Designing an antibody against the metal-binding domain of a heavy metal ATPase

A tyrosine on a short strand marks the site, with a hydrophobic, histidine-bearing helix to one side and a cluster of charged residues to the other. The target is a heavy metal translocating P-type ATPase metal-binding domain-containing protein from Undibacterium, and the binder is an antibody Fv. All structures and outcomes here are computed predictions, plausible but untested by experiment.

Target sequence: MAISLSHLLEMLPFHTQRVEKIDCYHCGEKMRETKALYIKFNGQPRAVCCHGCLAILHAIERNKMVGEYLQTKLVQTEVL

Starting design: VH: QITLKESGPTLVKPTQTLTLTCTFSGFDEDYVGQSVSWIRQPPGKALEWLASILELSGNRYNPSLKSRLTVTKDTSKNQVVLTMTNMDPVDTATYYCARASVYEGEYWGQGTLVTVSS VL: DIQMTQSPSSLSTSVGDRVTITCRASQDIEDELAWYQQKPGKAPKLLIYDADNLQSGVASRFSGSGSGTDFTFTISSLQPEDVATYFCQQDAYIPFTFGQGTKLEIK

Numbering is sequential along each chain and follows no antibody scheme. Each mutant is made from, and compared with, the working design, meaning the best so far.

1. Q: What does heavy-chain L54Q/S57K do to the starting design? A: It is expected to make little difference and is set aside. Heavy-chain Gln54 rests on target Tyr38, where leucine touched target Glu33 and Thr34. Heavy-chain Lys57 replaces serine's hydrogen bonds to that glutamate with a salt bridge. The gains and losses may roughly cancel.

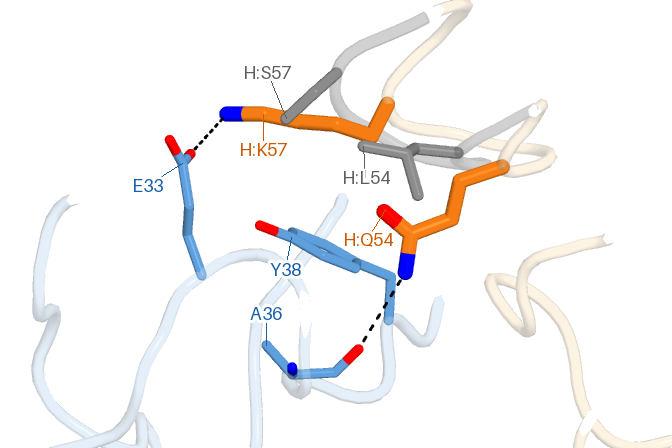
Heavy-chain L54Q/S57K near target Glu33 and Tyr38, with the old binder laid onto the new pose, old side chains gray, new ones orange and target residues blue. Here and below, any dashes link polar atoms that lie close in one sampled model; some don't hold up in repeat predictions, and the text doesn't count them.

2. Q: How does heavy-chain S35P/Y103W fare? A: This mutant is expected to help greatly and becomes the working design. Both old residues only grazed the target. Now heavy-chain Pro35 sits against target Thr34 and Tyr38, while Trp103 in CDR-H3 lies on His51 and Leu54 of the target helix. The new rings probably bury more nonpolar surface, though neither edit can be credited alone.

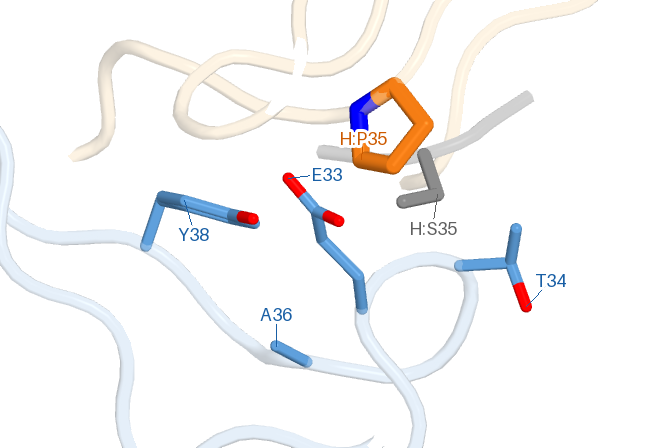
Heavy-chain S35P beside target Glu33, Thr34 and Tyr38.

3. Q: What follows from heavy-chain L54I/S57E? A: The pair is expected to hurt and is dropped. Heavy-chain Ile54 keeps leucine's contact with target Glu33 but loses target Thr34. Heavy-chain Glu57 reaches target Ile22, yet puts a negative charge beside target Glu33, where serine made hydrogen bonds. Repulsion is a plausible cause, since the mutant with lysine here is tolerated.

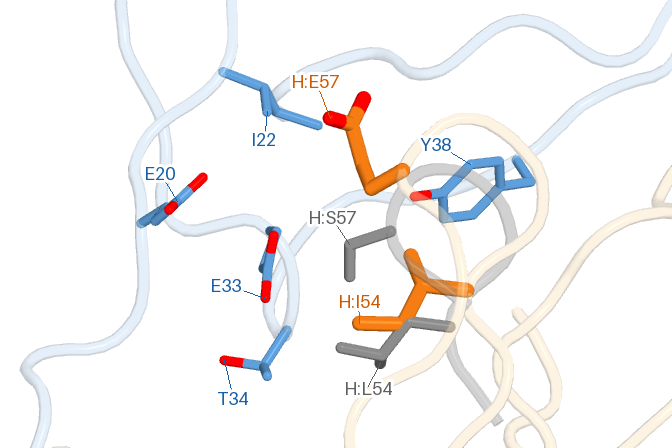
Heavy-chain L54I/S57E with target Ile22, Glu33 and Thr34.

4. Q: Does light-chain E32Y change the prediction? A: No real change is expected, so the glutamate stays. Light-chain Tyr32 still leans on target Arg32, trading the salt bridge there for a hydrogen bond to target Lys21. Light-chain Asp50 also loses its bridge to target Lys35. A polar aromatic seems an adequate substitute for an acid here.

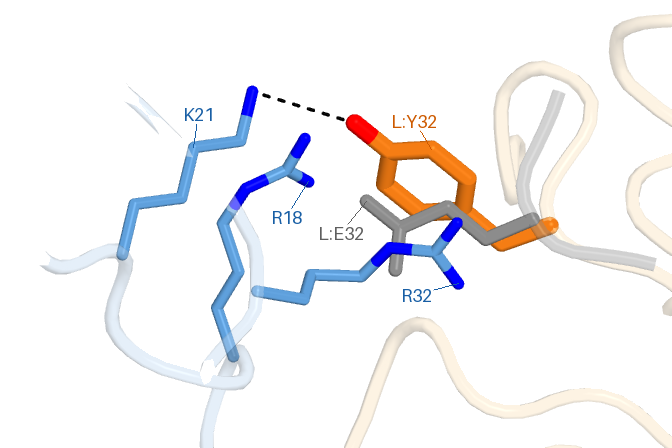
Light-chain E32Y among target Arg18, Lys21 and Arg32.

5. Q: What happens with heavy-chain V102T and light-chain A92K? A: Together they are expected to hurt, and neither is kept. Heavy-chain Thr102 stays on target Leu54 and hydrogen-bonds to the backbone of target Tyr38, but valine's backbone bond to target His51 is gone. Light-chain Lys92 preserves the backbone pairing with target Val19, while light-chain Glu30 loses its salt bridge to target Arg18. Either a hydroxyl beside leucine or a positive charge near the basic patch could be responsible.

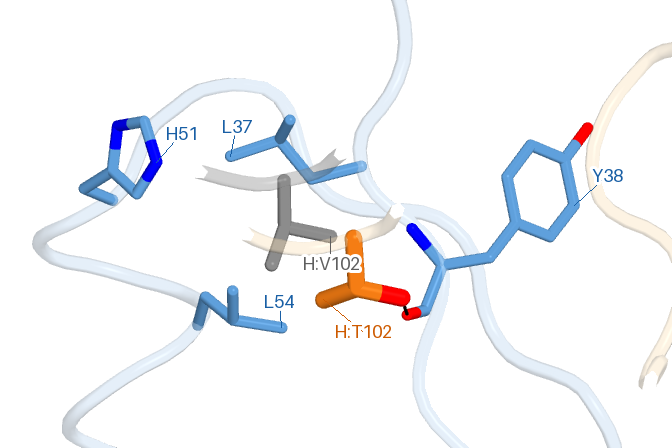
Heavy-chain V102T near target Tyr38, His51 and Leu54.

6. Q: How does light-chain E32Y/Y93A compare? A: It is expected neither to help nor to hurt, and the working design stands. Light-chain Tyr32 behaves as before. Light-chain Ala93 touches only target Arg18, whereas tyrosine also covered target Thr16 and Gln17. Since E32Y alone is neutral, the ring at light-chain position 93 appears dispensable.

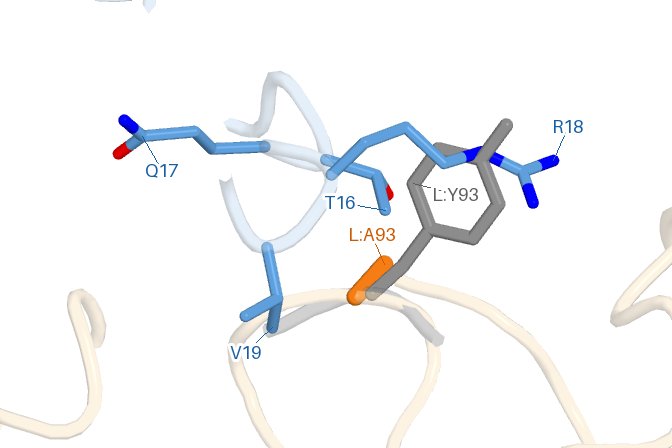
Light-chain Y93A along target Thr16, Gln17 and Arg18.

7. Q: What is the effect of heavy-chain V32A/G33I? A: These edits are expected to hurt and are discarded. Heavy-chain Ala32 gives up valine's packing against target Lys40 and Pro45. Heavy-chain Ile33 gains a backbone hydrogen bond with target Tyr38, but heavy-chain Asp30 loses its own with target Lys40. Moving bulk along CDR-H1 may spoil its fit to the target strand.

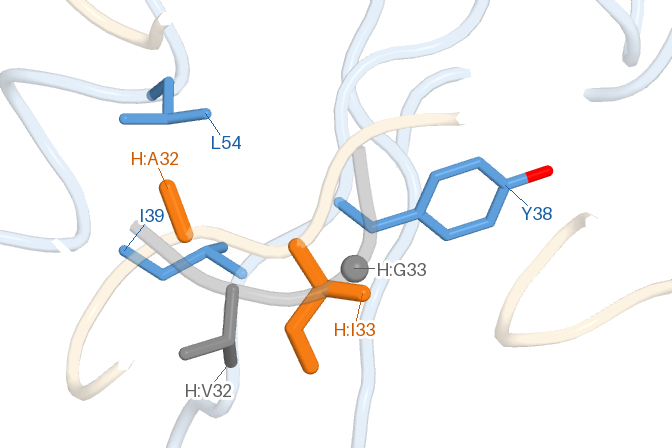
Heavy-chain V32A/G33I near target Tyr38 and Ile39, with the old binder laid onto the new pose.

8. Q: What about heavy-chain G33L by itself? A: It is expected to hurt, so glycine remains. Leucine, like glycine, hardly reaches target Tyr38, and the backbone bond between heavy-chain Asp30 and target Lys40 again disappears. Both bulky replacements share that loss, suggesting that the loop needs glycine's small size or backbone freedom.

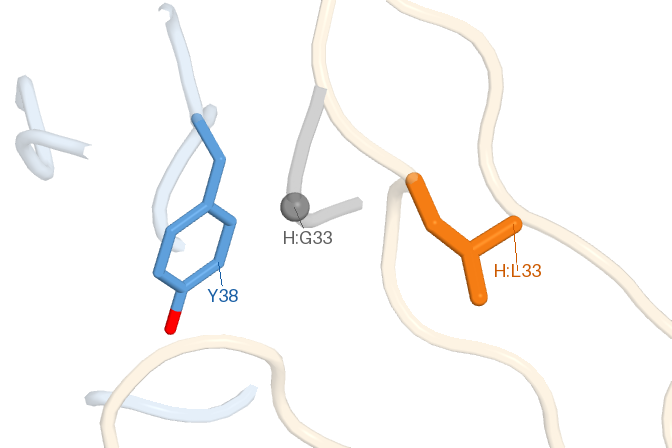
Heavy-chain G33L beside target Tyr38.

9. Q: What comes of heavy-chain L56G with light-chain E32D? A: This mutant is expected to hurt badly and is not kept. Heavy-chain Gly56 loses leucine's backbone hydrogen bond to target Glu33 and finds no lasting partner, while CDR-H1 loses contacts with target Tyr38 and Lys40. Light-chain Asp32 retains the salt bridge to target Arg32 and adds one to target Lys35. A loosened CDR-H2 is therefore the likelier cause, although the edits are not tested separately.

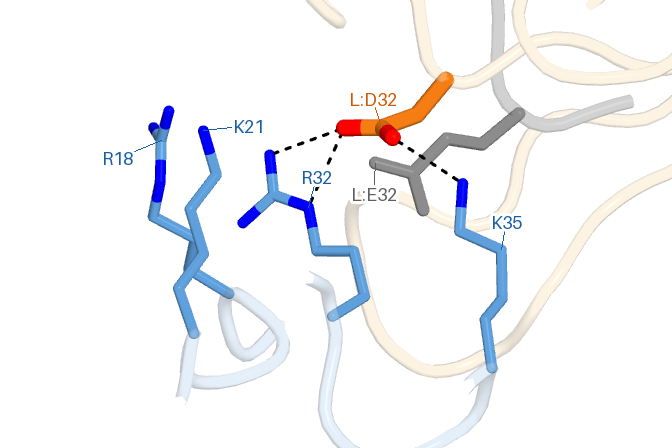
Light-chain E32D with target Arg18, Lys21, Arg32 and Lys35.

10. Q: How does the design respond to heavy-chain E29M? A: The edit is expected to hurt a great deal and is rejected. Glutamate only brushed target Lys40, and methionine makes no persistent contact. Farther off, heavy-chain Glu55 leaves target Pro45 and CDR-H2 loses backbone bonds to target Glu33. The contacts do not readily explain so large an effect; loop shape or longer-range attraction may matter.

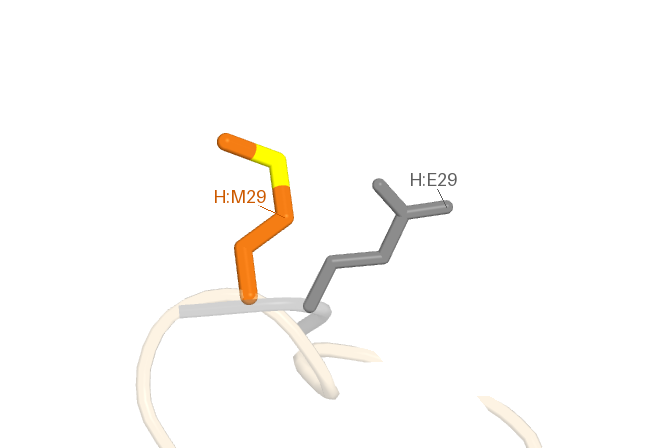
Heavy-chain E29M, with no target residue near enough to be drawn.

11. Q: Where does heavy-chain A100N/V102P lead? A: It is expected to help, giving a new working design. Heavy-chain Asn100 just reaches target Leu37, where alanine had no steady contact. Heavy-chain Pro102 keeps valine's packing on target Leu54 and backbone bond to target His51, and heavy-chain Trp103 now extends to target Ala55. Proline may stiffen CDR-H3 in a shape suited to the helix, but asparagine could also contribute.

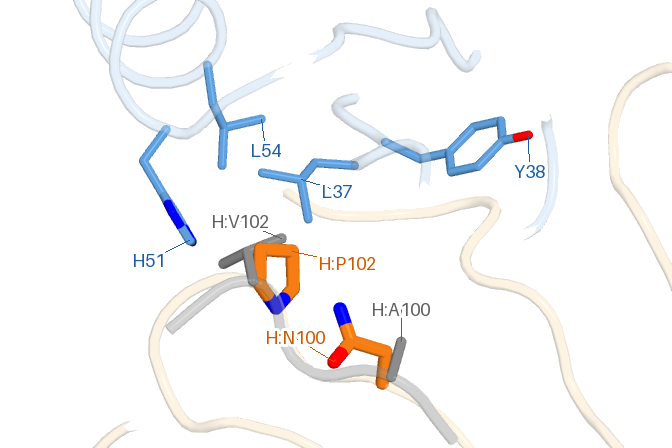
Heavy-chain A100N/V102P near target Leu37, His51 and Leu54.

12. Q: What do heavy-chain R60S and light-chain I94N do? A: The expected result is about even, and neither is carried forward. Heavy-chain Ser60 gives up only arginine's glancing contact with target Gln17. Light-chain Asn94 keeps isoleucine's backbone hydrogen bond to the same glutamine. Neither old side chain seems to be contributing much in this pose.

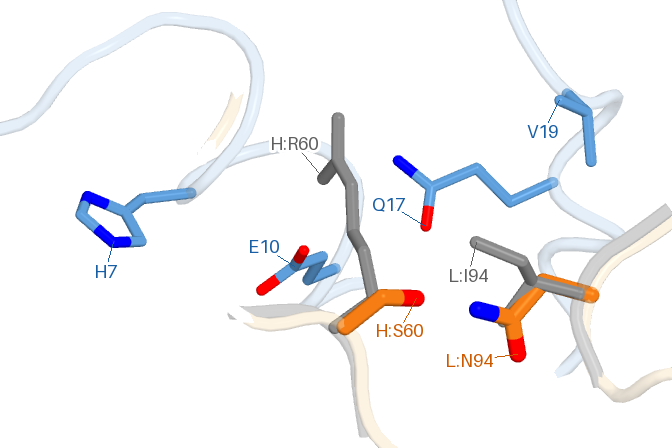
Heavy-chain R60S and light-chain I94N near target Gln17 and Val19.

13. Q: How does heavy-chain P102Y/W103R turn out? A: It is expected to hurt severely, leaving the working design unchanged. Proline and tryptophan together covered target His51, Leu54 and Ala55, and neither replacement holds a steady contact. Heavy-chain Tyr31 also leaves target His58. Arginine probably suits this largely nonpolar face poorly, and tyrosine may not fit where proline did.

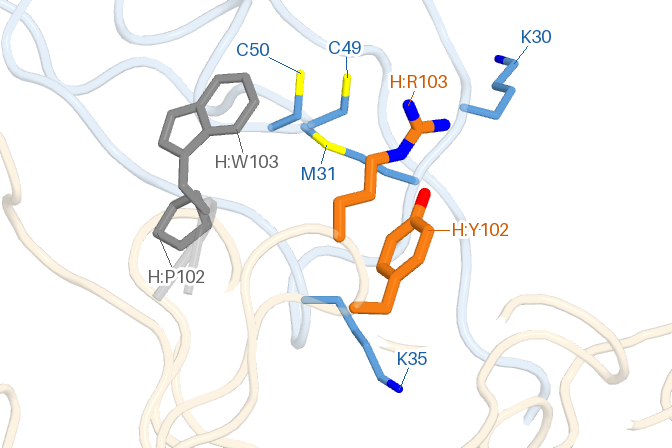
Heavy-chain P102Y/W103R near target Lys35, Cys49 and Cys50, with the old binder laid onto the new pose.

14. Q: What does light-chain I94Y do? A: This edit is expected to help and joins the working design. Light-chain Tyr94 keeps the backbone bond to target Gln17, adds packing against target Val19 and Thr34, and hydrogen-bonds to target Glu33. A ring tipped with a hydroxyl apparently spans a gap that isoleucine and asparagine cannot. Heavy-chain Arg60 also gains a salt bridge to target Glu33, while heavy-chain Leu56 and Ser57 lose their backbone bonds to it, so those bonds appear replaceable.

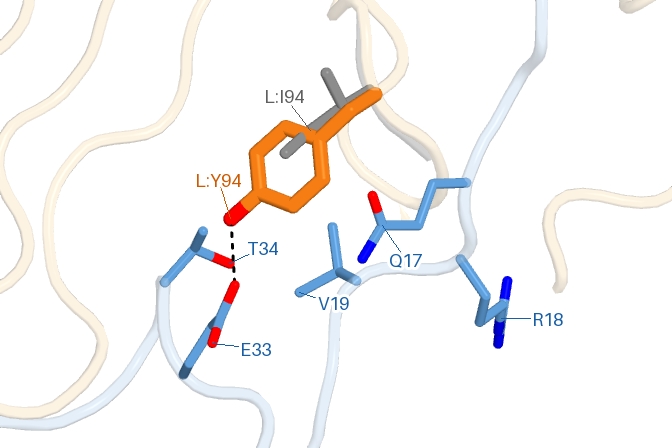
Light-chain I94Y among target Gln17, Val19, Glu33 and Thr34.

15. Q: What results from heavy-chain E55I/L56P? A: The mutant is expected to hurt and is set aside. Heavy-chain Ile55 stays on target Pro45 but exchanges glutamate's packing on target Tyr38 for a backbone hydrogen bond. Heavy-chain Pro56 scarcely meets that tyrosine, which leucine rested against. Uncovering the ring may be the cost, or proline may strain the loop.

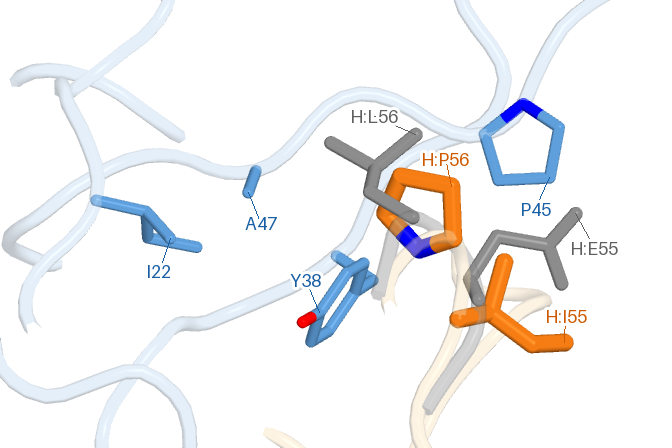
Heavy-chain E55I/L56P beside target Tyr38 and Pro45.

16. Q: How does heavy-chain R60N/W103E perform? A: It is expected to hurt and is not adopted. Heavy-chain Asn60 loses arginine's salt bridges with target Glu20 and Glu33, and heavy-chain Glu103 loses tryptophan's hold on target His51, Leu54 and Ala55. Neither finds another stable partner. Lost charge pairing and lost nonpolar burial could both contribute.

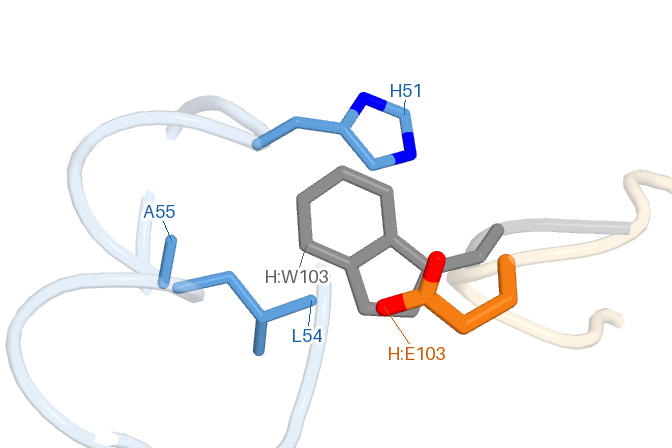
Heavy-chain W103E with target His51, Leu54 and Ala55.

The best design overall is mutant 14, which carries heavy-chain S35P/A100N/V102P/Y103W and light-chain I94Y. Together these edits are expected to help greatly relative to the start, and the interface is predicted with confidence.

Final design: VH: QITLKESGPTLVKPTQTLTLTCTFSGFDEDYVGQPVSWIRQPPGKALEWLASILELSGNRYNPSLKSRLTVTKDTSKNQVVLTMTNMDPVDTATYYCARNSPWEGEYWGQGTLVTVSS VL: DIQMTQSPSSLSTSVGDRVTITCRASQDIEDELAWYQQKPGKAPKLLIYDADNLQSGVASRFSGSGSGTDFTFTISSLQPEDVATYFCQQDAYYPFTFGQGTKLEIK

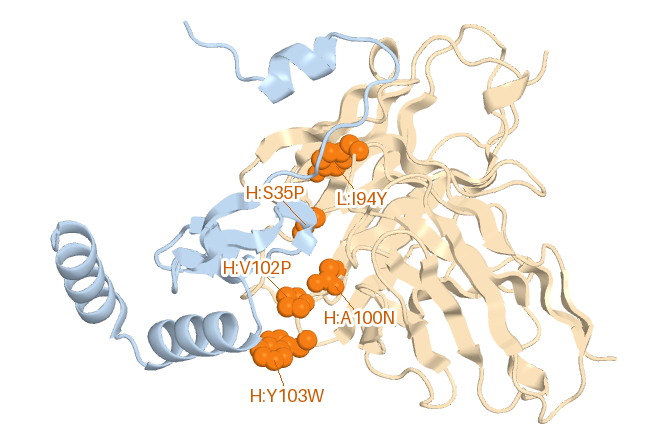
The whole final complex, with the target pale blue, the binder pale orange and side chains that differ from the start as orange spheres.

Against the target helix, the predictions favor a large aromatic with a compact nonpolar neighbor, as heavy-chain Trp103 and Pro102 provide over target His51, Leu54 and Ala55. Around target Tyr38 and Pro45, they favor close packing from heavy-chain Val32, Pro35, Glu55 and Leu56, with heavy-chain Asp30 paired to the backbone of target Lys40. Heavy-chain Glu29 and Gly33 are best retained despite their scant contact.

On the charged side, the predictions favor a long polar aromatic at light-chain position 94, reaching target Val19, Glu33 and Thr34. Light-chain Glu30, Glu32, Asp50 and Asp91 face the basic patch of target Arg18, Arg32 and Lys35, and heavy-chain Arg60 meets target Glu20 and Glu33. There is some latitude, since light-chain position 32 accepts tyrosine and position 93 accepts alanine.

The predictions disfavor bulk at heavy-chain position 33 and methionine at heavy-chain position 29. On the less certain evidence of paired edits, they also disfavor an acid at heavy-chain 57, glycine or proline at heavy-chain 56, and either charge at heavy-chain 103.